# Side-chain swaps in a minibinder against a DksA/TraR zinc finger protein

The target is a zinc finger DksA/TraR C4-type domain-containing protein from Spirochaetota, or possibly one domain of it. Its site is largely helical and acidic, with methionine and isoleucine side chains among the carboxylates.

Target sequence: MEKNLLKKFQKKLIEMKNEILDDVAIENKRFEEEKEVESYSEEYDLANSILENNLRENLEENDYKMLKQIEKALSRIEEGTYDICEVCGNEIELDRLEMIPYATKCSKCAKKK

Starting minibinder, 89 residues: SALDAIIRSLEILLTNIRESMPFFSPAERARAERYIRKAERALGEVRARRAGGPPPTPSEVDRFRFRLWRLELQFASLLEQSRERRRRQ

Co-folded model of the target and the binder:
Amino acid sequence: MEKNLLKKFQKKLIEMKNEILDDVAIENKRFEEEKEVESYSEEYDLANSILENNLRENLEENDYKMLKQIEKALSRIEEGTYDICEVCGNEIELDRLEMIPYATKCSKCAKKK
Amino acid sequence: SALDAIIRSLEILLTNIRESMPFFSPAERARAERYIRKAERALGEVRARRAGGPPPTPSEVDRFRFRLWRLELQFASLLEQSRERRRRQ
């Protein structure tokens, strides 16, 4: 795959990742505001632990899976295997990657359940 | 327009979530309330973008479509969870 095209997909993947993380950050802020109204703890380590736990609880399962797929796709760009099907080793179709930038399987392998 | 289609889809999604609320458990309602907040925020942003400035770029449209699609998946997952819970009763 051409270097300029890889950069296009890398930029798209980063944008998708940031969009998901922005939603999580907004839900985190709402939780912090609600906690301060009801009760408040000043301990620094406790506050950090609560934030991390609520981030996990507010992250939808499909968003978590998608973040993992995005990170895997970004790693595959760095490794030079982005457009190689992880199942059969054939090239992943360009139009498939344009629709699903985090795809790791070609259309044939994705249809196999 | 592309933004108009996204607005209609968000409005339909909000209607569907609200109509399902009476059938949800308390935990499912908490999830649904998060989805309503996210959908309402997206709807406000799309309406504001439609009302002002030049036509949206393809990238801007894609970002709104991605938010809509994720919400649709989240609601579909919630409906499946609710159906499974009711089947066990």
């Amino acid at each position: 795959m051409e270097k300029n095209l890889l950069k296009k997909f890398q930029k798209k993947l980063i944008e998708m990742k940031n969009e998901i993380l922005d939603d999580v950050a907004i839900e985190n802020k709402r939780f912090e505001e609600e906690k301060e109204v009801e009760s408040y703890s000043e301990e620094y380590d406790l506050a950090n632990s609560i934030l991390e736990n609520n981030l996990r609880e507010n992250l939808e399962e499909n968003d978590y899976k998608m973040l993992k797929q995005i990170e895997k796709a970004l790693s595959r760009i760095e490794e030079g295997t982005y457009d190689i099907c992880e199942v059969c080793g054939n090239e992943i179709e360009l139009d498939r990657l344009e629709m699903i930038p985090y795809a790791t399987k070609c259309s044939k392998c994705a249809k196999k359940k | 327009s592309a933004l108009d289609a996204i607005i209609r889809s968000l409005e339909i999604l909000l209607t569907n979530i609200r109509e399902s609320m009476p059938f949800f458990s308390p935990a499912e309602r908490a999830r649904a309330e998060r989805y309503i907040r996210k959908a309402e925020r997206a709807l406000g942003e799309v309406r504001a973008r439609r009302a002002g400035g030049p036509p949206p770029t393809p990238s801007e449209v894609d970002r709104f479509r991605f938010r809509l699609w994720r919400l649709e998946l989240q609601f579909a997952s919630l409906l499946e969870q609710s159906r499974e819970r009711r089947r066990r009763q």

All structures and effects described here are computed, not measured. Each step is compared with the reference, the best design up to that point, and its swaps carry forward only if they improve on it.

## The binder scaffold and its contact helices

In step 1, with Ile12 to Thr, the predicted affinity of the binder stays about where it was. Neither side chain makes a lasting target contact from this position in helix 1, and the swap is set aside.

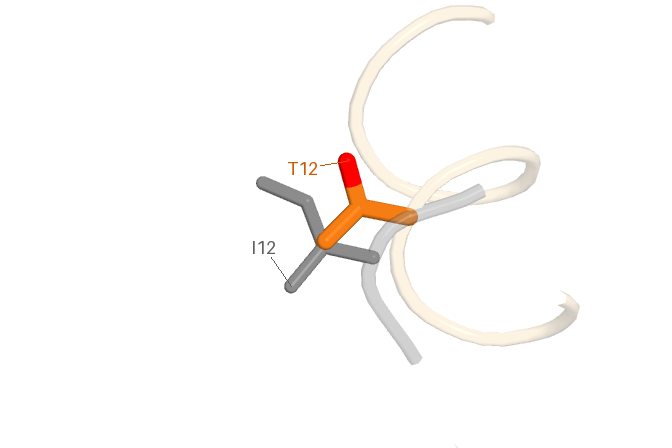
Ile12 to Thr, with the old side chain gray and the new one orange; target residues, blue in other close-ups, are too distant to appear. Each close-up shows one of several predicted models, with close polar atoms joined by dashes; the text counts only contacts that most of the models share.

Against the reference, the step 2 variant, with Asp62 to Ser, Phe66 to Val, Arg67 to Asn and Arg70 to Tyr, loses heavily on predicted affinity. These helix 3 swaps remove the charges that pair with target Lys12, Glu19, Asp23 and Asp63, and shrink the side chain covering target Met16, Ile20 and Met66. The variant cannot be placed reliably, and no single swap can be blamed.

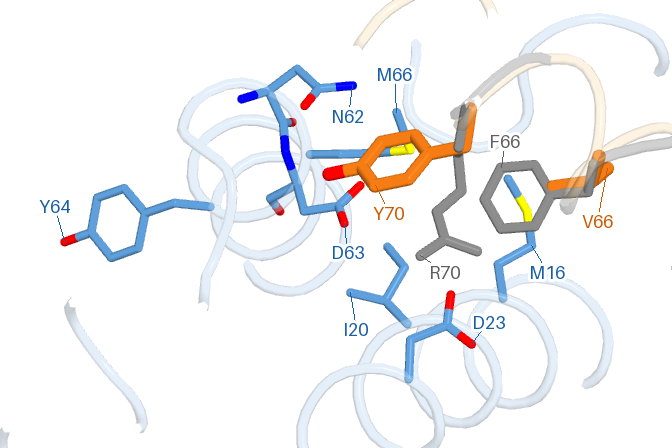
Arg70 to Tyr and Phe66 to Val, overlaid on the reference pose near target Met16, Ile20, Asp23, Asp63 and Met66.

In step 3, Tyr35 to Ile in helix 2 is predicted to favor binding. The tyrosine lies against target Glu60 and hydrogen bonds to it, whereas isoleucine only grazes it. Binder Arg34 loses its salt bridge to that glutamate, but binder Lys38 now meets target Asp23 and binder Arg41 pairs with target Glu27. The smaller residue may let helix 2 settle against these acids. Ile35 enters the reference.

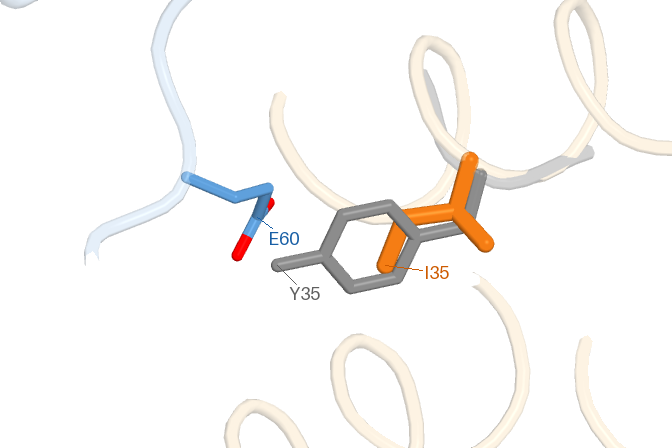
Tyr35 to Ile beside target Glu60.

With Ala32 to Gly in helix 2 and Ala76 to Pro in helix 3, modelled affinity rises in step 4. Neither position contacts the target steadily, yet binder Arg70 and Gln74 gain hydrogen bonds to target Asn62, while Arg70 leaves target Met66. Glycine and proline both tend to destabilize helices, so a local backbone adjustment is plausible, though their separate roles are unknown. Both are kept.

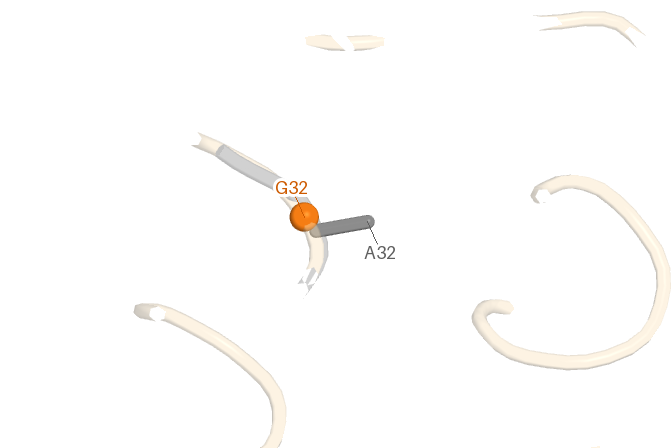
Ala32 to Gly, with no target residue near enough to draw.

## Facing the target's methionines and their acidic neighbors

The step 5 variant, with Ile35 to Val, Arg37 to Tyr, Asp62 to Glu and Phe66 to Met, loses to the reference by a wide margin on computed affinity. The binder shifts position. Its Val35 and Tyr37 make no steady contact, so the Arg37 salt bridge to target Glu27 is gone. Its Glu62 sits near the like charge of target Glu15 instead of pairing with Lys12. The new methionine touches target Met16 and Glu19 but misses Ile20 and Met66, which the phenyl ring also reaches.

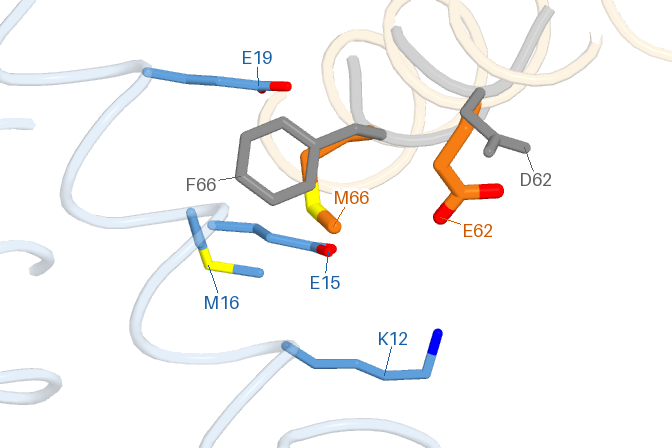
Phe66 to Met and Asp62 to Glu near target Lys12, Glu15, Met16 and Glu19, with the old binder overlaid on the new pose.

In step 6, Arg70 to Lys strongly disfavors predicted binding. The arginine rests on target Ile20, bridges target Asp23 and Asp63, and makes a backbone hydrogen bond with target Asn62. Lysine keeps the charge but yields no dependable binding mode, which suggests that the broad guanidinium group, able to engage several partners at once, matters here.

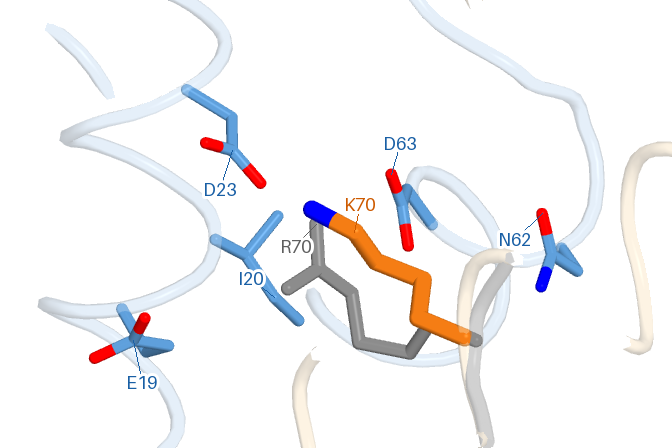
Arg70 to Lys, overlaid on the reference pose near target Ile20, Asp23, Asn62 and Asp63.

With Arg34 to Glu, Arg41 to Phe, Phe66 to Met and Arg67 to His in step 7, expected affinity falls sharply. In the reference, these arginines engage the target at the Glu57 backbone and the Asp23, Glu27 and Glu19 side chains. The variant's placement is uncertain. Stripping positive charge from a face that meets acids is a likely cause, but it cannot be separated from the loss of the ring at position 66.

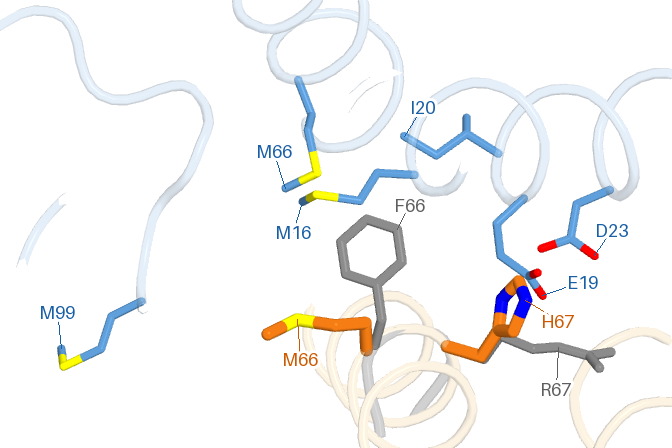
Phe66 to Met and Arg67 to His, overlaid on the reference pose near target Met16, Glu19, Ile20 and Met66.

Against the reference, the step 8 variant, with Arg31 to Lys and Arg41 to Lys, loses heavily on modelled affinity. On helix 2, Arg31 pairs with target Glu60, while Arg41 spans target Asp23 and Glu27 and leans on Ile26. The lysines give no reliable complex despite an unchanged net charge, so side-chain geometry probably matters at one or both positions.

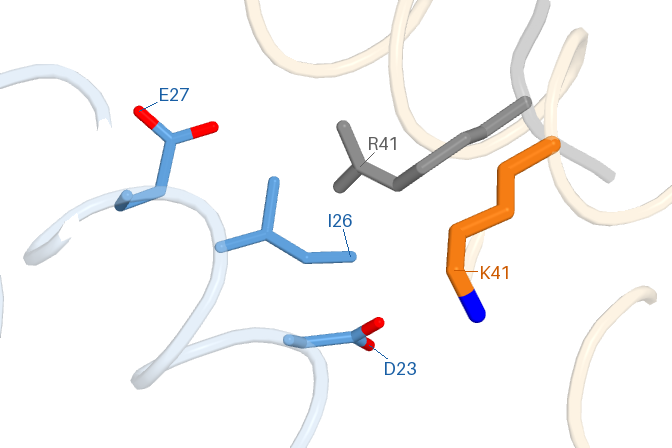
Arg41 to Lys near target Asp23, Ile26 and Glu27.

In step 9, Ile12 to Thr, Ala42 to Val, Glu45 to Asp and Trp69 to Tyr together are predicted to favor binding. Only position 69, in helix 3, holds a steady target contact, with either ring lying against target Met66. Binder Arg70 regains its contact with that methionine, perhaps because the smaller ring leaves room, although the swaps in helices 1 and 2 may contribute. All four carry forward.

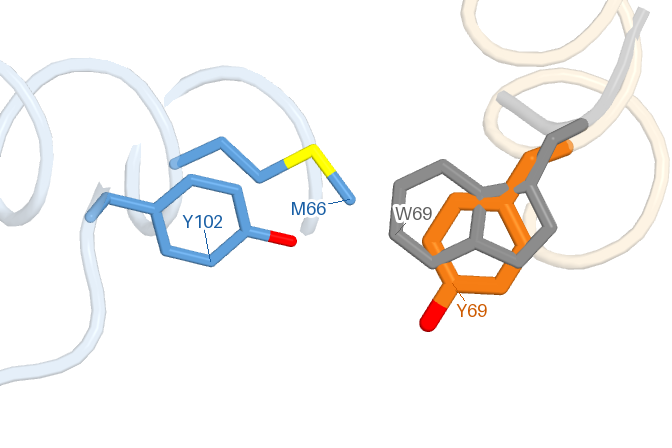
Trp69 to Tyr near target Met66 and Tyr102.

## The middle of binder helix 3

With Phe66 to Glu in step 10, predicted affinity falls steeply. The ring covers target Met16, Glu19, Ile20 and Met66, and without it the binder finds no well-defined position. A carboxylate would probably be costly to bury in this mostly nonpolar patch, especially beside another acid.

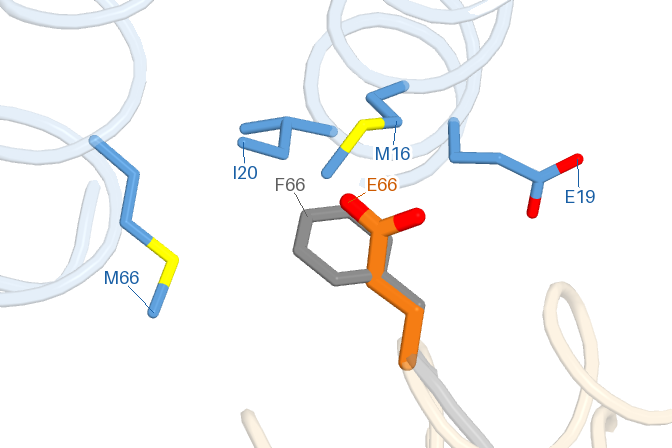
Phe66 to Glu, overlaid on the reference pose near target Met16, Glu19, Ile20 and Met66.

In step 11, the Gln74 to Asn variant trails the reference by far on computed affinity. The shorter amide still touches target Glu60 and hydrogen bonds to target Asp63, but it loses target Asn62, as does binder Arg70. A new salt bridge from binder Lys38 to target Asp63 does not compensate. The extra methylene of glutamine may make Asn62 easier to reach.

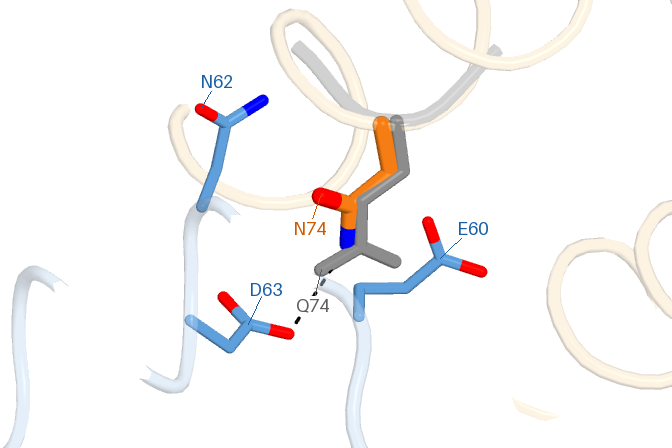
Gln74 to Asn near target Glu60, Asn62 and Asp63.

Phe66 to Arg with Arg70 to Tyr, in step 12, strongly disfavors modelled binding. No trustworthy arrangement emerges. The pair would put a charge over target Met16 and Ile20 and a neutral ring between target Asp23 and Asp63, presumably mismatching both surfaces.

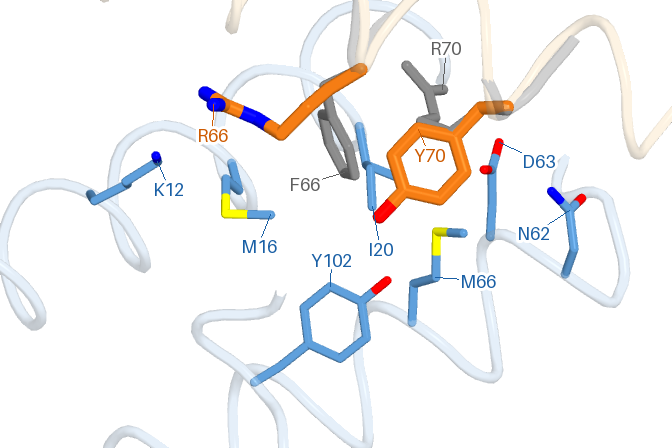
Arg70 to Tyr and Phe66 to Arg, overlaid on the reference pose near target Met16, Ile20, Asn62, Asp63 and Met66.

## Salt bridges across the site and at its rim

With Arg37 to Tyr and Arg70 to Lys in step 13, expected affinity falls sharply. Binder Tyr37 touches target Ile26 in place of the salt bridge to Glu27. Binder Lys70 retains target Ile20, Met66 and Asp23 but not Asp63 or Asn62, and binder Arg41 loses its salt bridges. This fits the view that lysine supplies only part of the arginine network, though both swaps may share the cost.

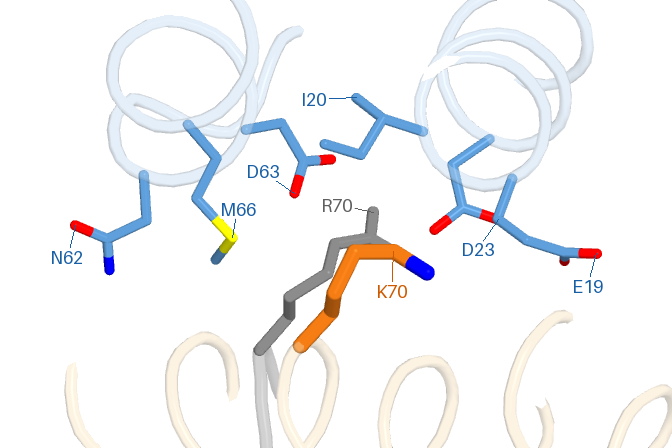
Arg70 to Lys near target Ile20, Asp23, Asn62, Asp63 and Met66.

Against the reference, the Arg41 to Glu variant of step 14 loses on predicted affinity. Salt bridges to target Asp23 and Glu27 give way to a carboxylate close to Asp23, where repulsion is likely. The disturbance reaches helix 3, where binder Phe66 loses target Glu19 and binder Arg70 loses target Asn62.

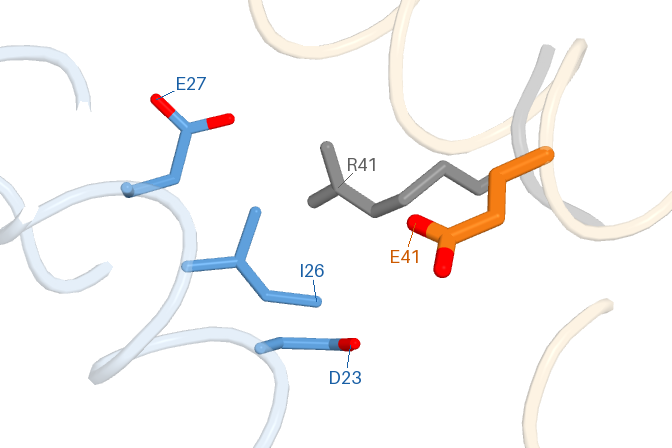
Arg41 to Glu near target Asp23, Ile26 and Glu27.

In step 15, Asp62 to Tyr has a roughly neutral influence on computed binding. The salt bridge to target Lys12 is replaced by ring contacts with target Lys12 and Met16 and a hydrogen bond to the backbone of target Met99. The exchange appears about even, and aspartate stays.

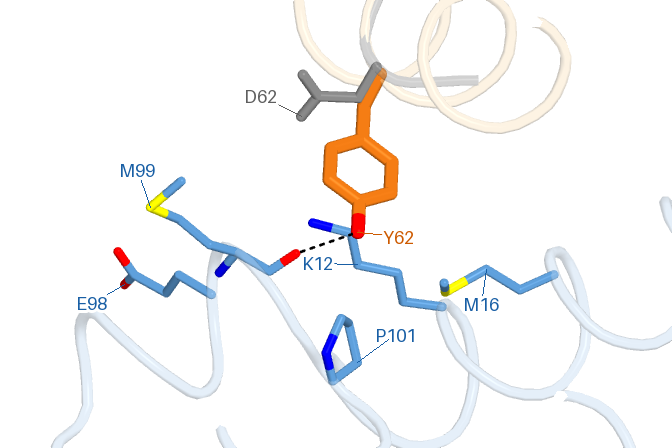
Asp62 to Tyr near target Lys12, Met16 and Met99.

With Arg31 to Asn and Arg70 to Asn in step 16, modelled affinity falls steeply. The binder cannot be positioned with any certainty. Short, neutral amides seem unable to replace the arginines' salt bridges to target Glu60, Asp23 and Asp63, although the share due to position 31 is unresolved.

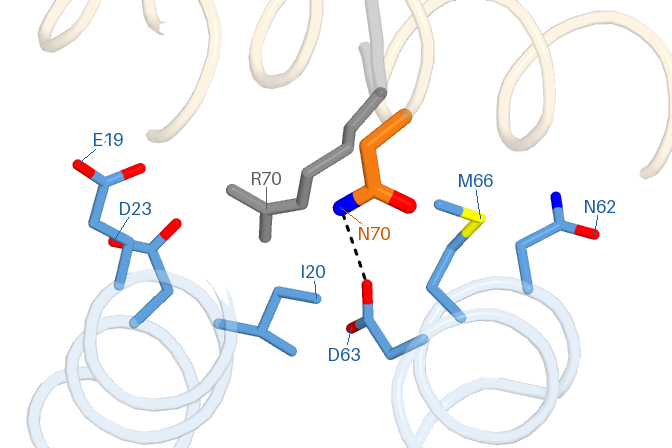
Arg70 to Asn near target Ile20, Asp23, Asn62 and Asp63.

In step 17, the Arg63 to Val variant roughly ties with the reference on predicted affinity and is not kept. On helix 3, valine touches target Glu19 where arginine forms a salt bridge. That bridge may be dispensable because binder Arg67 pairs with the same glutamate.

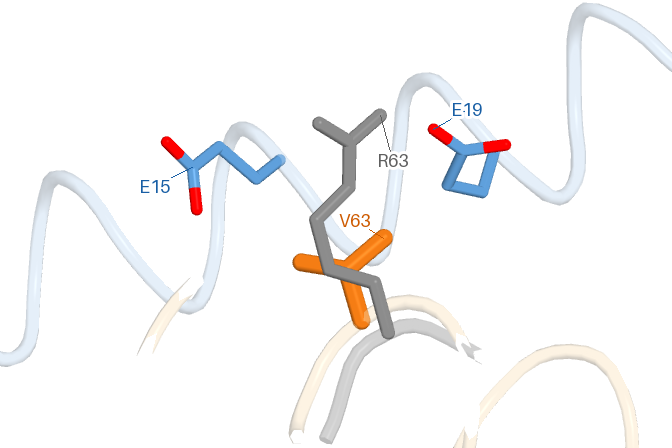
Arg63 to Val near target Glu15 and Glu19.

In step 18, Lys38 to Leu, Arg63 to Ser, Glu72 to Gln and Gln74 to Asn together disfavor predicted binding. Binder Leu38 still meets target Asp23, binder Ser63 hydrogen bonds to target Glu19, and position 72 remains without steady contact. Binder Asn74 here keeps a hydrogen bond to target Asn62, which may explain a milder loss than in step 11. Binder Arg41, however, loses its salt bridges to target Asp23 and Glu27.

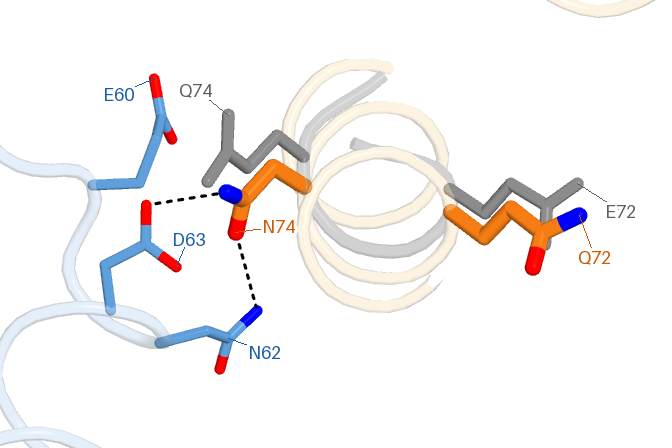
Gln74 to Asn and Glu72 to Gln, with target Glu60, Asn62 and Asp63.

## The interface as a whole

The best design is the step 9 variant, carrying Ile12 to Thr, Ala32 to Gly, Tyr35 to Ile, Ala42 to Val, Glu45 to Asp, Trp69 to Tyr and Ala76 to Pro. Its interface is modelled with confidence, and its predicted binding is far better than that of the starting design.

Final sequence: SALDAIIRSLETLLTNIRESMPFFSPAERARGERIIRKAERVLGDVRARRAGGPPPTPSEVDRFRFRLYRLELQFPSLLEQSRERRRRQ

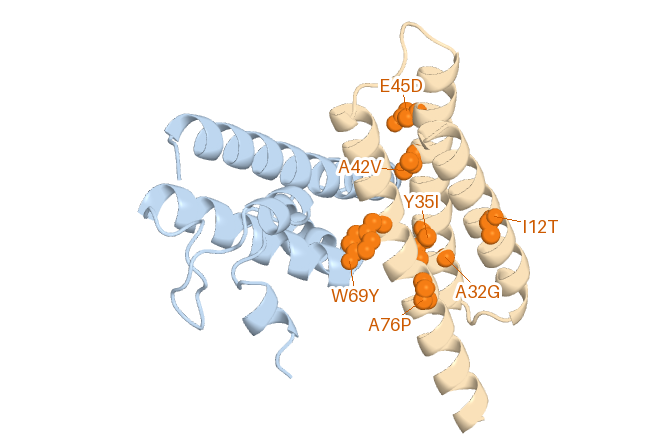
The final complex, with the target pale blue, the binder pale orange and side chains that differ from the start as orange spheres.

The predictions favor a binder with a nonpolar center surrounded by arginines. On helix 3, single swaps support Phe66 over target Met16, Ile20 and Met66, Arg70 between target Asp23 and Asp63, and Gln74 reaching target Asn62. On helix 2, they support Arg41 facing target Asp23 and Glu27. Binder Arg31 and Arg37 extend the salt bridges and Tyr69 adds nonpolar contact, but these are tested only in combinations.

Binder positions 62 and 63 tolerate tyrosine and valine respectively, and the predicted gains come from swaps around the central residues, such as isoleucine at 35. The predictions argue against a charge at 66, an acid at 41, a shorter amide at 74 and replacing Arg70, even with lysine.